# Substitutions in a minibinder against MalR

The target is the putative regulatory protein MalR from Fusobacterium mortiferum: MIDLERKNKYKCSIEYTLSFMGGKWKPIILWHLGTEGIHRYGELKRKLDGITHKMLAQQLKELADDNLIIRKEYPQVPPKVEYSITEKGMGLMEILNLMHKWGQEN

The starting design is a 67-residue minibinder: MKEVKDMTREEKLAYLAYRLGPEFMKANMDKIDKMDDEALSYNLELALHMNAEDIQEALEEWFKEHQ

Predicted structure:
Amino acid sequence: MIDLERKNKYKCSIEYTLSFMGGKWKPIILWHLGTEGIHRYGELKRKLDGITHKMLAQQLKELADDNLIIRKEYPQVPPKVEYSITEKGMGLMEILNLMHKWGQEN
Amino acid sequence: MKEVKDMTREEKLAYLAYRLGPEFMKANMDKIDKMDDEALSYNLELALHMNAEDIQEALEEWFKEHQ
């Protein structure tokens, strides 16, 4: 299902795509969740060298708001929070795999 | 859950205790009590994304930066 109002804000479809997964951190977060599965916050932070708590929390909120990842909280004491990629987020993995391949070859 | 901006200070402290566990709260209550409402809200908003060990790390960083 395509949000035509959001899509029509951009002349370039690549710019539209970047509005979901652009920047330094969102592609990397999606890559780890897509290739390695469910993560807790700390597991992601340790894989994202140099990211601050403020930045990671913001990135996760934005990805969840765009329905690319799911935040799941388990009501135990203390609570457990997990992040996983959605079907929509998995749709970006072909792009991320090509980015990965380019990075390996150049 | 009630949005952080709509919580009283007592509600914010209780929720933070719930997410962190009582031992960290007890050991650091003097520092936490010094946080104004804006600082407490900021840290609680971050905590919503985290597990207890992450919240402890984030608060310890915050304490160092604001001592």

The site on MalR combines helical residues (Tyr41, His53, Lys54, Ala57, Leu60, Lys61), strand residues (Arg71, Glu73, Val81, Tyr83) and loops bearing Arg40, Pro78 and Pro79. The binder meets it mainly with the end of helix 3, the following loop and the start of helix 4, while its helix 1 lies against target Glu73 and Pro79.

All structures and effects on binding here are computed predictions, not measurements. Each mutant is made from the best design so far, the incumbent, and compared with it.

Mutant 1. Changing alanine 52 to phenylalanine, at the start of binder helix 4, probably reduces predicted binding, and alanine stays. Both side chains rest against target Pro78. The ring finds no additional partner, which suggests that a methyl group is enough for this contact.

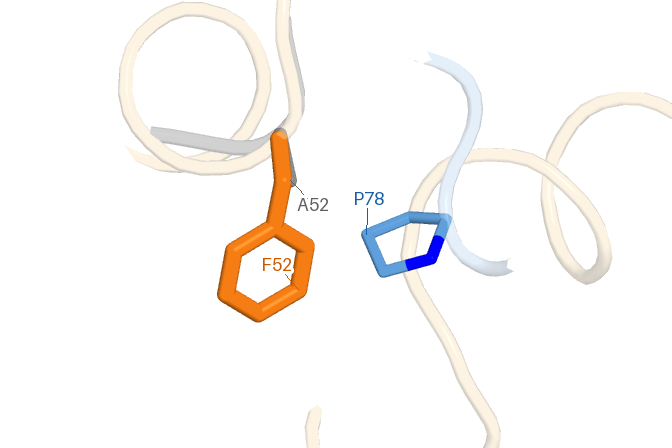
Alanine 52 to phenylalanine beside target Pro78, with the old side chain in gray, the new one in orange and the target in blue. The close-ups each come from a single predicted structure, whose polar contacts are dashed; the description keeps to bonds found in a majority of the models.

Mutant 2. Methionine 50 to threonine, in the binder loop between helices 3 and 4, comes out far behind in the prediction. Methionine lies against target Tyr41 and His53, whereas the mutant cannot be placed reliably on the target. A long, flexible, sulfur-containing side chain suits aromatic neighbors, and short, branched threonine probably cannot fill the same space.

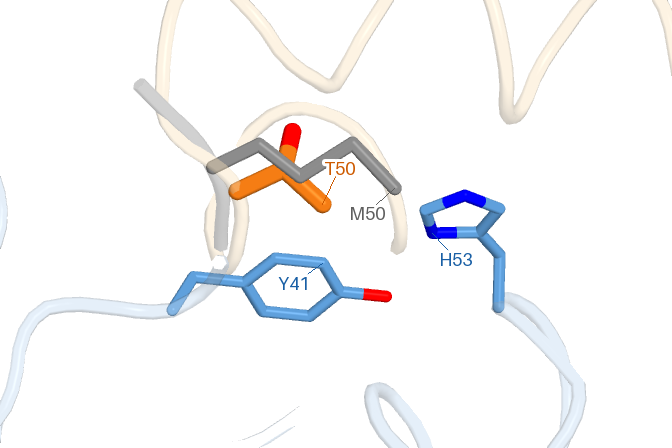
Methionine 50 to threonine, with target Tyr41 and His53.

Mutant 3. Histidine 49 to methionine, at the end of binder helix 3, leaves predicted binding essentially unchanged and is not kept. Histidine touches target Tyr41, Ala57 and Lys61 and hydrogen-bonds to Tyr83 through both backbone and side chain. Methionine gives up Tyr41 and the side-chain bond but adds packing with target Leu60, Arg71 and Tyr83. Binder Asn51 also loses its hydrogen bonds to target Arg40 and Val81, so gains and losses may cancel.

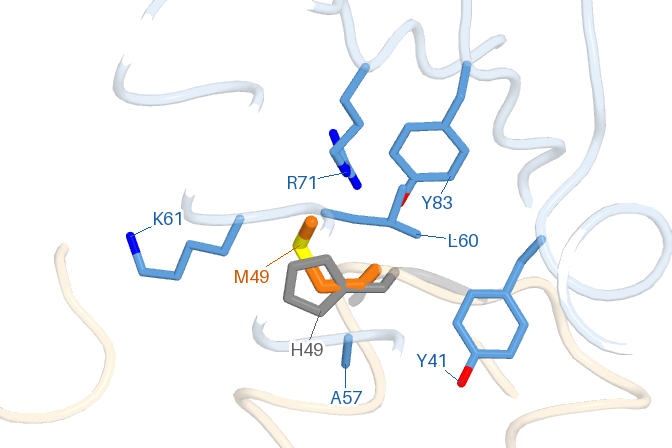
Histidine 49 to methionine among target Tyr41, Ala57, Leu60, Lys61, Arg71 and Tyr83.

Mutant 4. With leucine 46 to threonine in binder helix 3, predicted affinity falls. Leucine sits against target His53, while threonine only grazes His53 and Ala57. Nearby, binder His49 loses its contact with target Tyr41 and its side-chain bond to Tyr83. The larger nonpolar residue may both cover the target helix and steady its own neighbor.

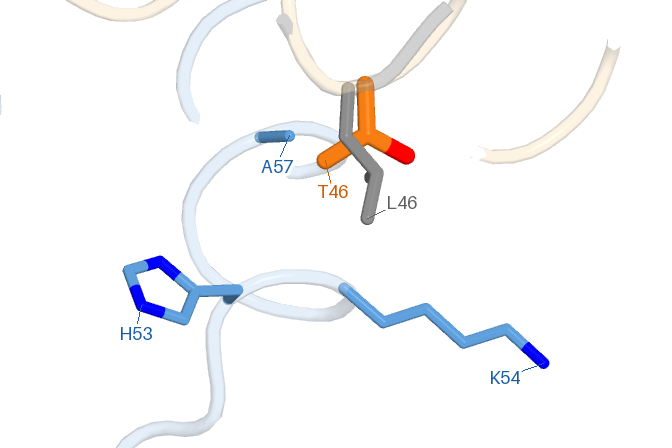
Leucine 46 to threonine, facing target His53, Lys54 and Ala57.

Mutant 5. Asparagine 51 to aspartate, in the binder loop, improves predicted binding and gives a new incumbent. The hydrogen bond to the backbone of target Val81 survives, and the one to target Arg40 becomes a salt bridge, while binder Glu53 loses its own bridge to that arginine. Aspartate adds charge with almost no change of shape, and position 51 appears to be the better place from which to pair with Arg40.

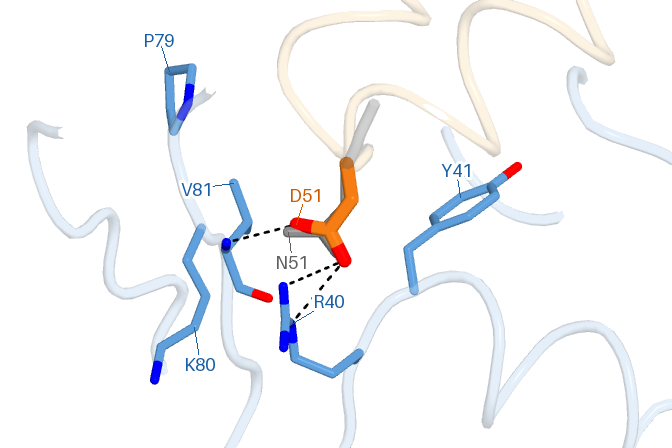
Asparagine 51 to aspartate, with target Arg40, Tyr41 and Val81.

Mutant 6. Glutamate 61 to asparagine, in binder helix 4, makes predicted binding much weaker. Glutamate only brushes target His53, and asparagine has no lasting target contact. Elsewhere, target Glu73 trades its salt bridge with binder Arg19 for hydrogen bonds with binder Tyr15 and Tyr18, and binder Ala52 leaves target Pro78. These contacts do not readily explain so large a drop, though lost negative charge or asparagine's poor helix-forming tendency may contribute.

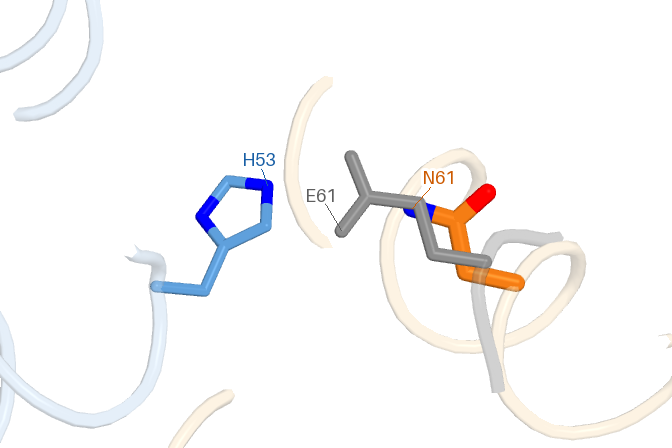
Glutamate 61 to asparagine near target His53.

Mutant 7. Histidine 49 to glutamine comes out about level in the prediction, so the incumbent stands. The amide can mimic histidine's hydrogen bonding, and it keeps both bonds to target Tyr83 along with the contacts to Tyr41 and Ala57. Contact with target Lys61 is lost, perhaps offset by binder Tyr42 and Leu46 settling against target Lys54.

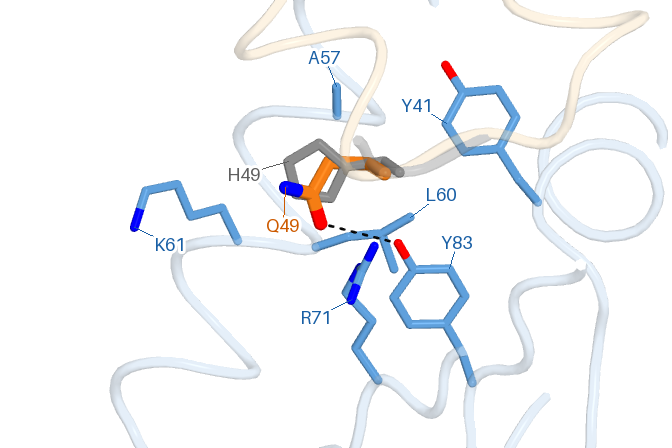
Histidine 49 to glutamine, with target Tyr41, Ala57, Lys61 and Tyr83.

Mutant 8. After histidine 49 to aspartate, predicted affinity is about the same, and histidine stays. Aspartate forms a salt bridge with target Arg71, hydrogen-bonds to Tyr83 and touches Tyr41 and Val81. The binder shifts, gaining a bridge from its Asp54 to target Arg46 while losing the one from its Arg19 to target Glu73. This looks like an exchange between comparable arrangements.

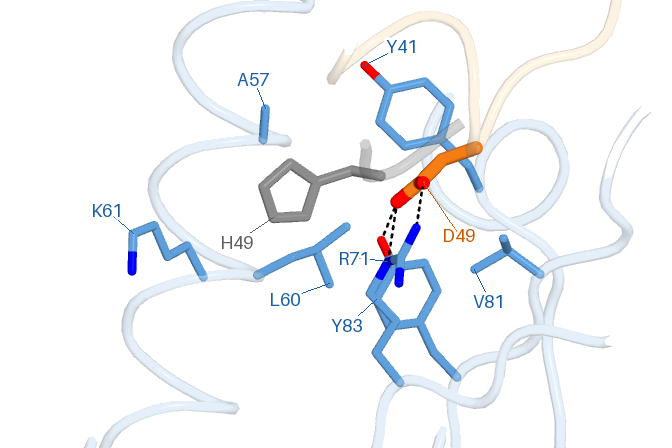
Histidine 49 to aspartate, with target Tyr41, Arg71, Val81 and Tyr83.

Mutant 9. Leucine 48 to tyrosine, in binder helix 3, makes little difference to predicted binding and is not adopted. Both residues hydrogen-bond to target Arg71 through their backbone. The ring adds packing with that arginine, but the salt bridge between binder Arg19 and target Glu73 disappears, possibly canceling the benefit.

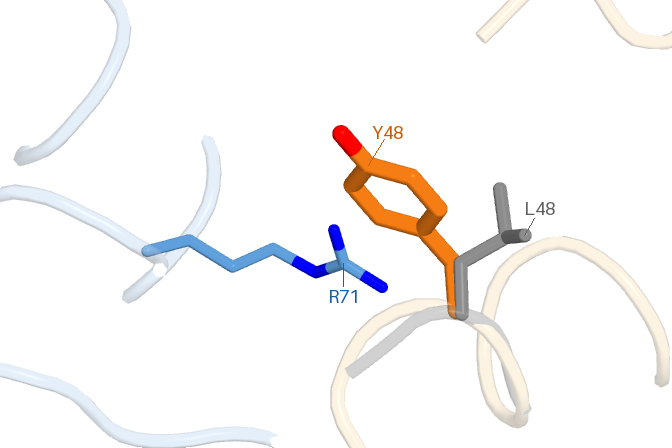
Leucine 48 to tyrosine beside target Arg71.

Mutant 10. Tyrosine 42 to aspartate, earlier in binder helix 3, is expected to reduce affinity. Tyrosine lightly touches target Lys54, but aspartate makes no stable contact despite its complementary charge, and binder Arg19 again loses its bridge to target Glu73. Aspartate may be too short to reach the lysine, and it is generally unfavorable within a helix.

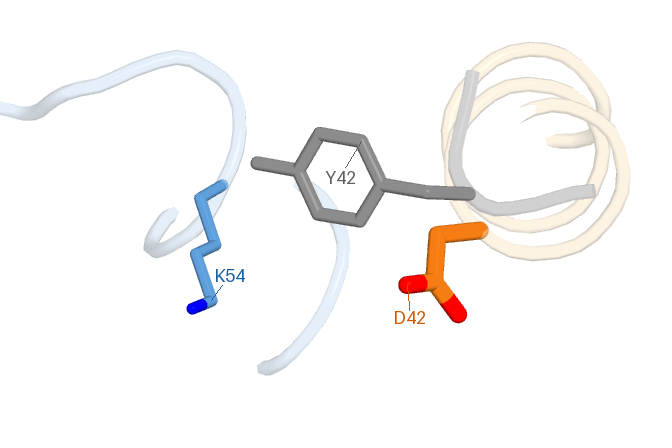
Tyrosine 42 to aspartate near target Lys54.

Mutant 11. With tyrosine 15 to glutamate in binder helix 1, predicted affinity rises slightly, and the substitution joins Asp51 in the incumbent. Tyrosine only skims target Glu73, and glutamate has no persistent partner on the target. Any benefit is probably indirect: binder Tyr18 gains a hydrogen bond to the backbone of target Gln76, and binder Tyr42 settles against target Lys54, although binder Glu57 loses its bond to target His53.

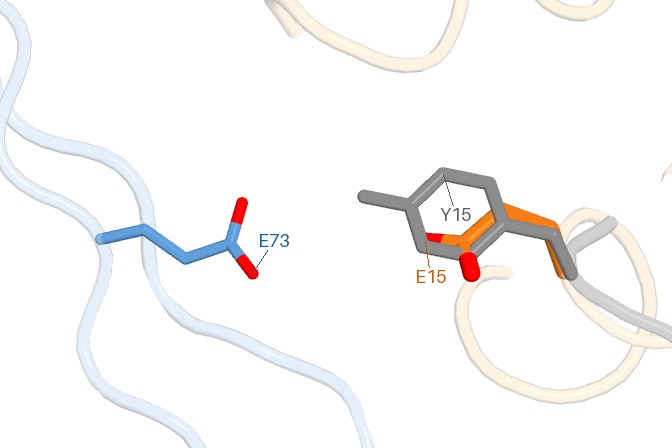
Tyrosine 15 to glutamate near target Glu73.

Mutant 12. Histidine 49 to tyrosine comes out slightly ahead in the prediction and is carried forward. Tyrosine keeps the contacts with target Ala57 and Lys61 and the backbone bond to Tyr83, and trades Tyr41 and the side-chain bond for packing with Leu60, Arg71 and Tyr83. Binder Leu46 also reaches target Lys54, and binder Glu57 regains its bond to target His53. Methionine touches the same residues without a gain in an earlier background, so the advantage may lie in filling this patch while the bonds at binder position 51 stay intact.

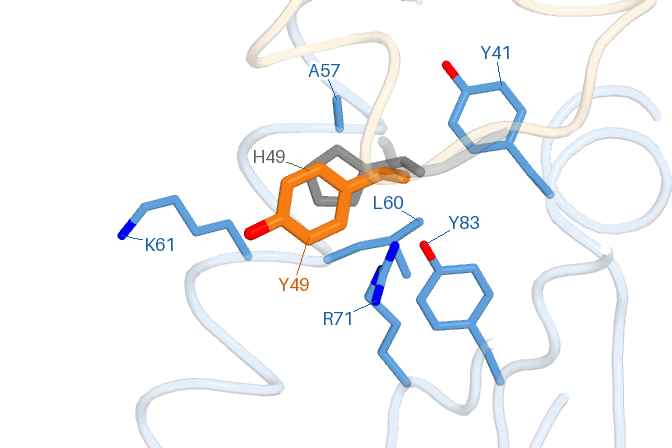
Histidine 49 to tyrosine among target Ala57, Leu60, Lys61, Arg71 and Tyr83.

Mutant 13. Leucine 48 to aspartate weakens predicted binding. It keeps the backbone bond to target Arg71 and adds a salt bridge there, but it also brings a negative charge close to target Glu73. Binder Arg19 loses contact with target Pro79, as does binder Tyr49 with target Leu60. Repulsion and the cost of stripping water from a carboxylate plausibly outweigh the bridge, penalties that leucine and tyrosine avoid.

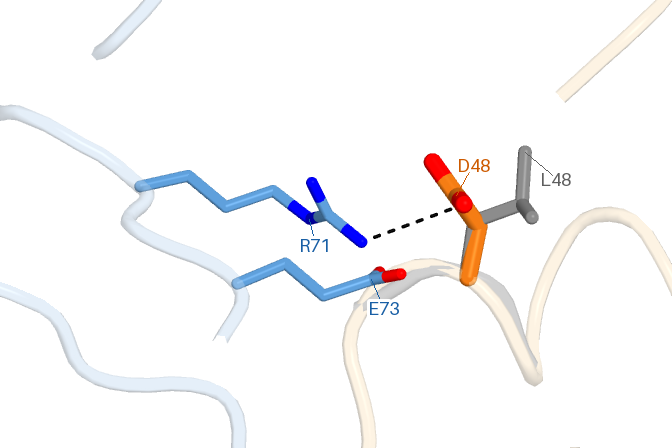
Leucine 48 to aspartate, with target Arg71 and Glu73.

Mutant 14. On changing aspartate 51 to tyrosine in the binder loop, predicted affinity falls sharply. The ring lies against target Arg40, Pro78, Pro79 and Lys80, but the salt bridge to Arg40 and the hydrogen bond to the Val81 backbone are gone. Binder Tyr49 also loses target Leu60 and Arg71. Broad packing seems a poor replacement for the precise polar contacts that aspartate, and to a lesser degree asparagine, can make.

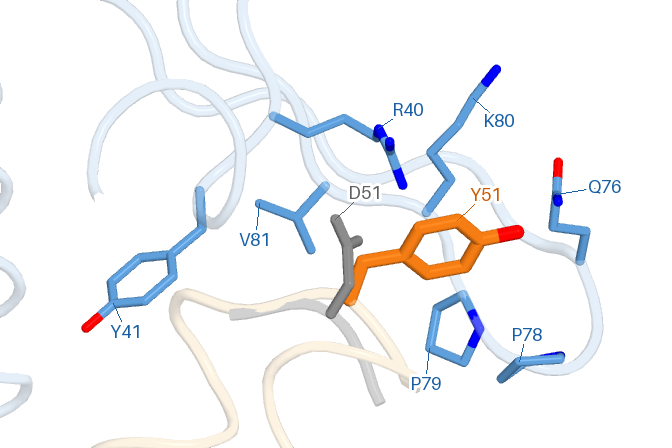
Aspartate 51 to tyrosine, with target Arg40, Pro78, Pro79, Lys80 and Val81.

Mutant 15. Tyrosine 18 to threonine, in binder helix 1, leaves predicted binding about unchanged, and the incumbent keeps tyrosine. The ring rests on target Pro79 and its hydroxyl can bond to the Gln76 backbone, whereas threonine makes only glancing contact with Pro78 and Pro79. The tyrosine's contacts apparently contribute little.

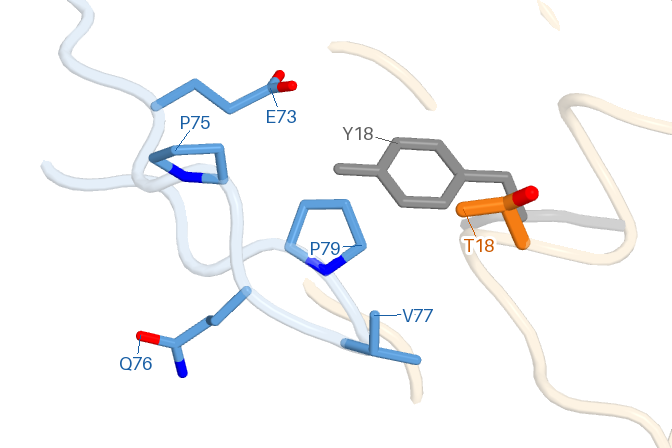
Tyrosine 18 to threonine beside target Pro75, Gln76, Val77 and Pro79.

Mutant 16. Lysine 34 to glutamate, in binder helix 2, has no clear effect on predicted affinity and is not retained. Neither residue holds a contact with the target, which probably explains why even a charge reversal is tolerated.

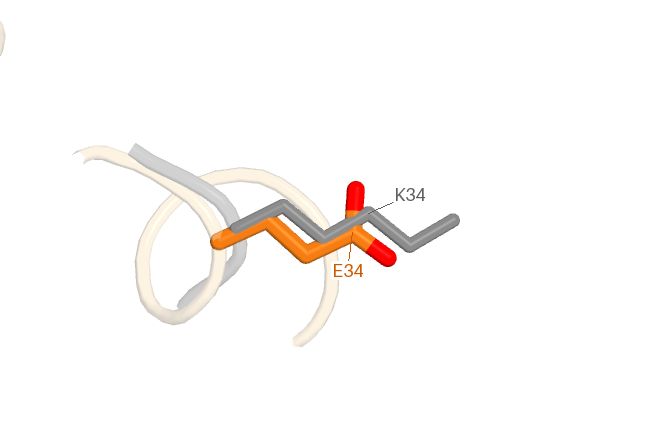
Lysine 34 to glutamate, with no target residue close enough to draw.

Mutant 17. Alanine 58 to phenylalanine, in binder helix 4, roughly ties with the incumbent in the prediction, and alanine remains. Both residues touch target His53, and in the mutant binder Tyr42 gains hydrogen bonds to target Lys54 and Gln58. There seems to be room for a ring here but little reward for it.

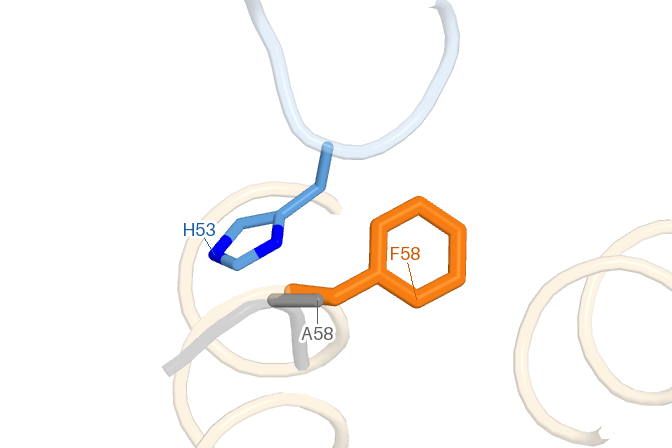
Alanine 58 to phenylalanine beside target His53.

Mutant 18. With tyrosine 18 to lysine, predicted binding is much as before, so tyrosine stays. Lysine keeps the contact with target Pro79, presumably through its hydrocarbon stem, but lacks the bond to the Gln76 backbone. Like threonine, it suggests that this bond is dispensable.

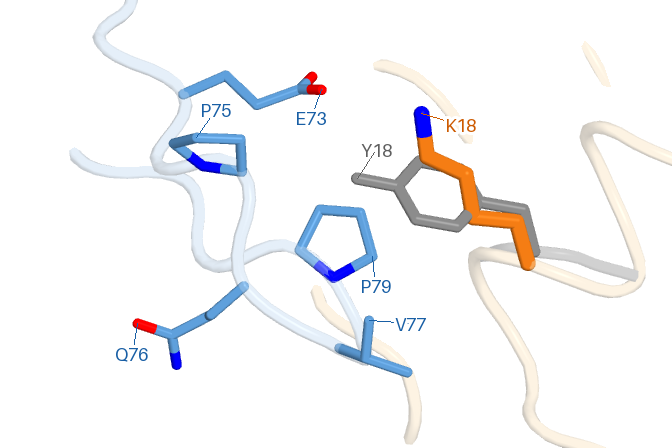
Tyrosine 18 to lysine, with target Glu73, Gln76 and Pro79.

Mutant 19. Leucine 59 to isoleucine, in binder helix 4, leaves predicted affinity about where it is and is not kept. Neither isomer engages the target consistently. Binder Tyr18 loses its bond to target Gln76 and binder Tyr49 its contact with target Leu60, apparently at little cost.

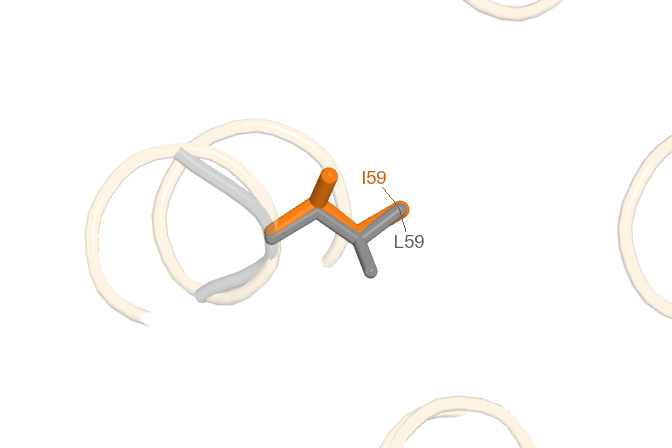
Leucine 59 to isoleucine, with no target residue near enough to show.

The best design overall is mutant 12: MKEVKDMTREEKLAELAYRLGPEFMKANMDKIDKMDDEALSYNLELALYMDAEDIQEALEEWFKEHQ

It carries tyrosine 15 to glutamate, histidine 49 to tyrosine and asparagine 51 to aspartate. Its predicted binding is far stronger than that of the starting design, and its interface is modeled with confidence.

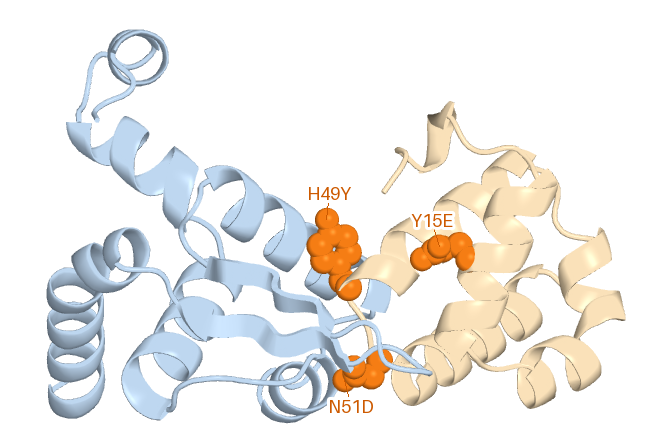
The whole final complex, with the target in pale blue, the binder in pale orange and the substituted side chains Glu15, Tyr49 and Asp51 as orange spheres.

The predictions favor an interface centered on binder positions 49 to 51. Position 51 does best with a small acidic side chain that pairs with target Arg40 and bonds to the Val81 backbone. Position 50 favors long, nonpolar methionine against target Tyr41 and His53. Position 49 accepts varied chemistry, with a slight preference for tyrosine spread across target Ala57, Leu60, Lys61, Arg71 and Tyr83.

Around this center, the predictions favor keeping the large side chains of binder Tyr42 and Leu46 against the target helix bearing Lys54 and Ala57. They also favor an uncharged residue at binder position 48, whose backbone bonds to target Arg71, and probably a small one at 52. Glutamate is preferred strongly over asparagine at binder position 61 and slightly over tyrosine at 15, despite little direct contact. Binder positions 18, 34, 58 and 59 tolerate the substitutions tried.

The changes to avoid, as predicted, are shortening the binder's side chains at 42, 46, 50 or 61, putting a bulky ring at 51, and placing an acid at 48, where pairing with target Arg71 also means approaching target Glu73.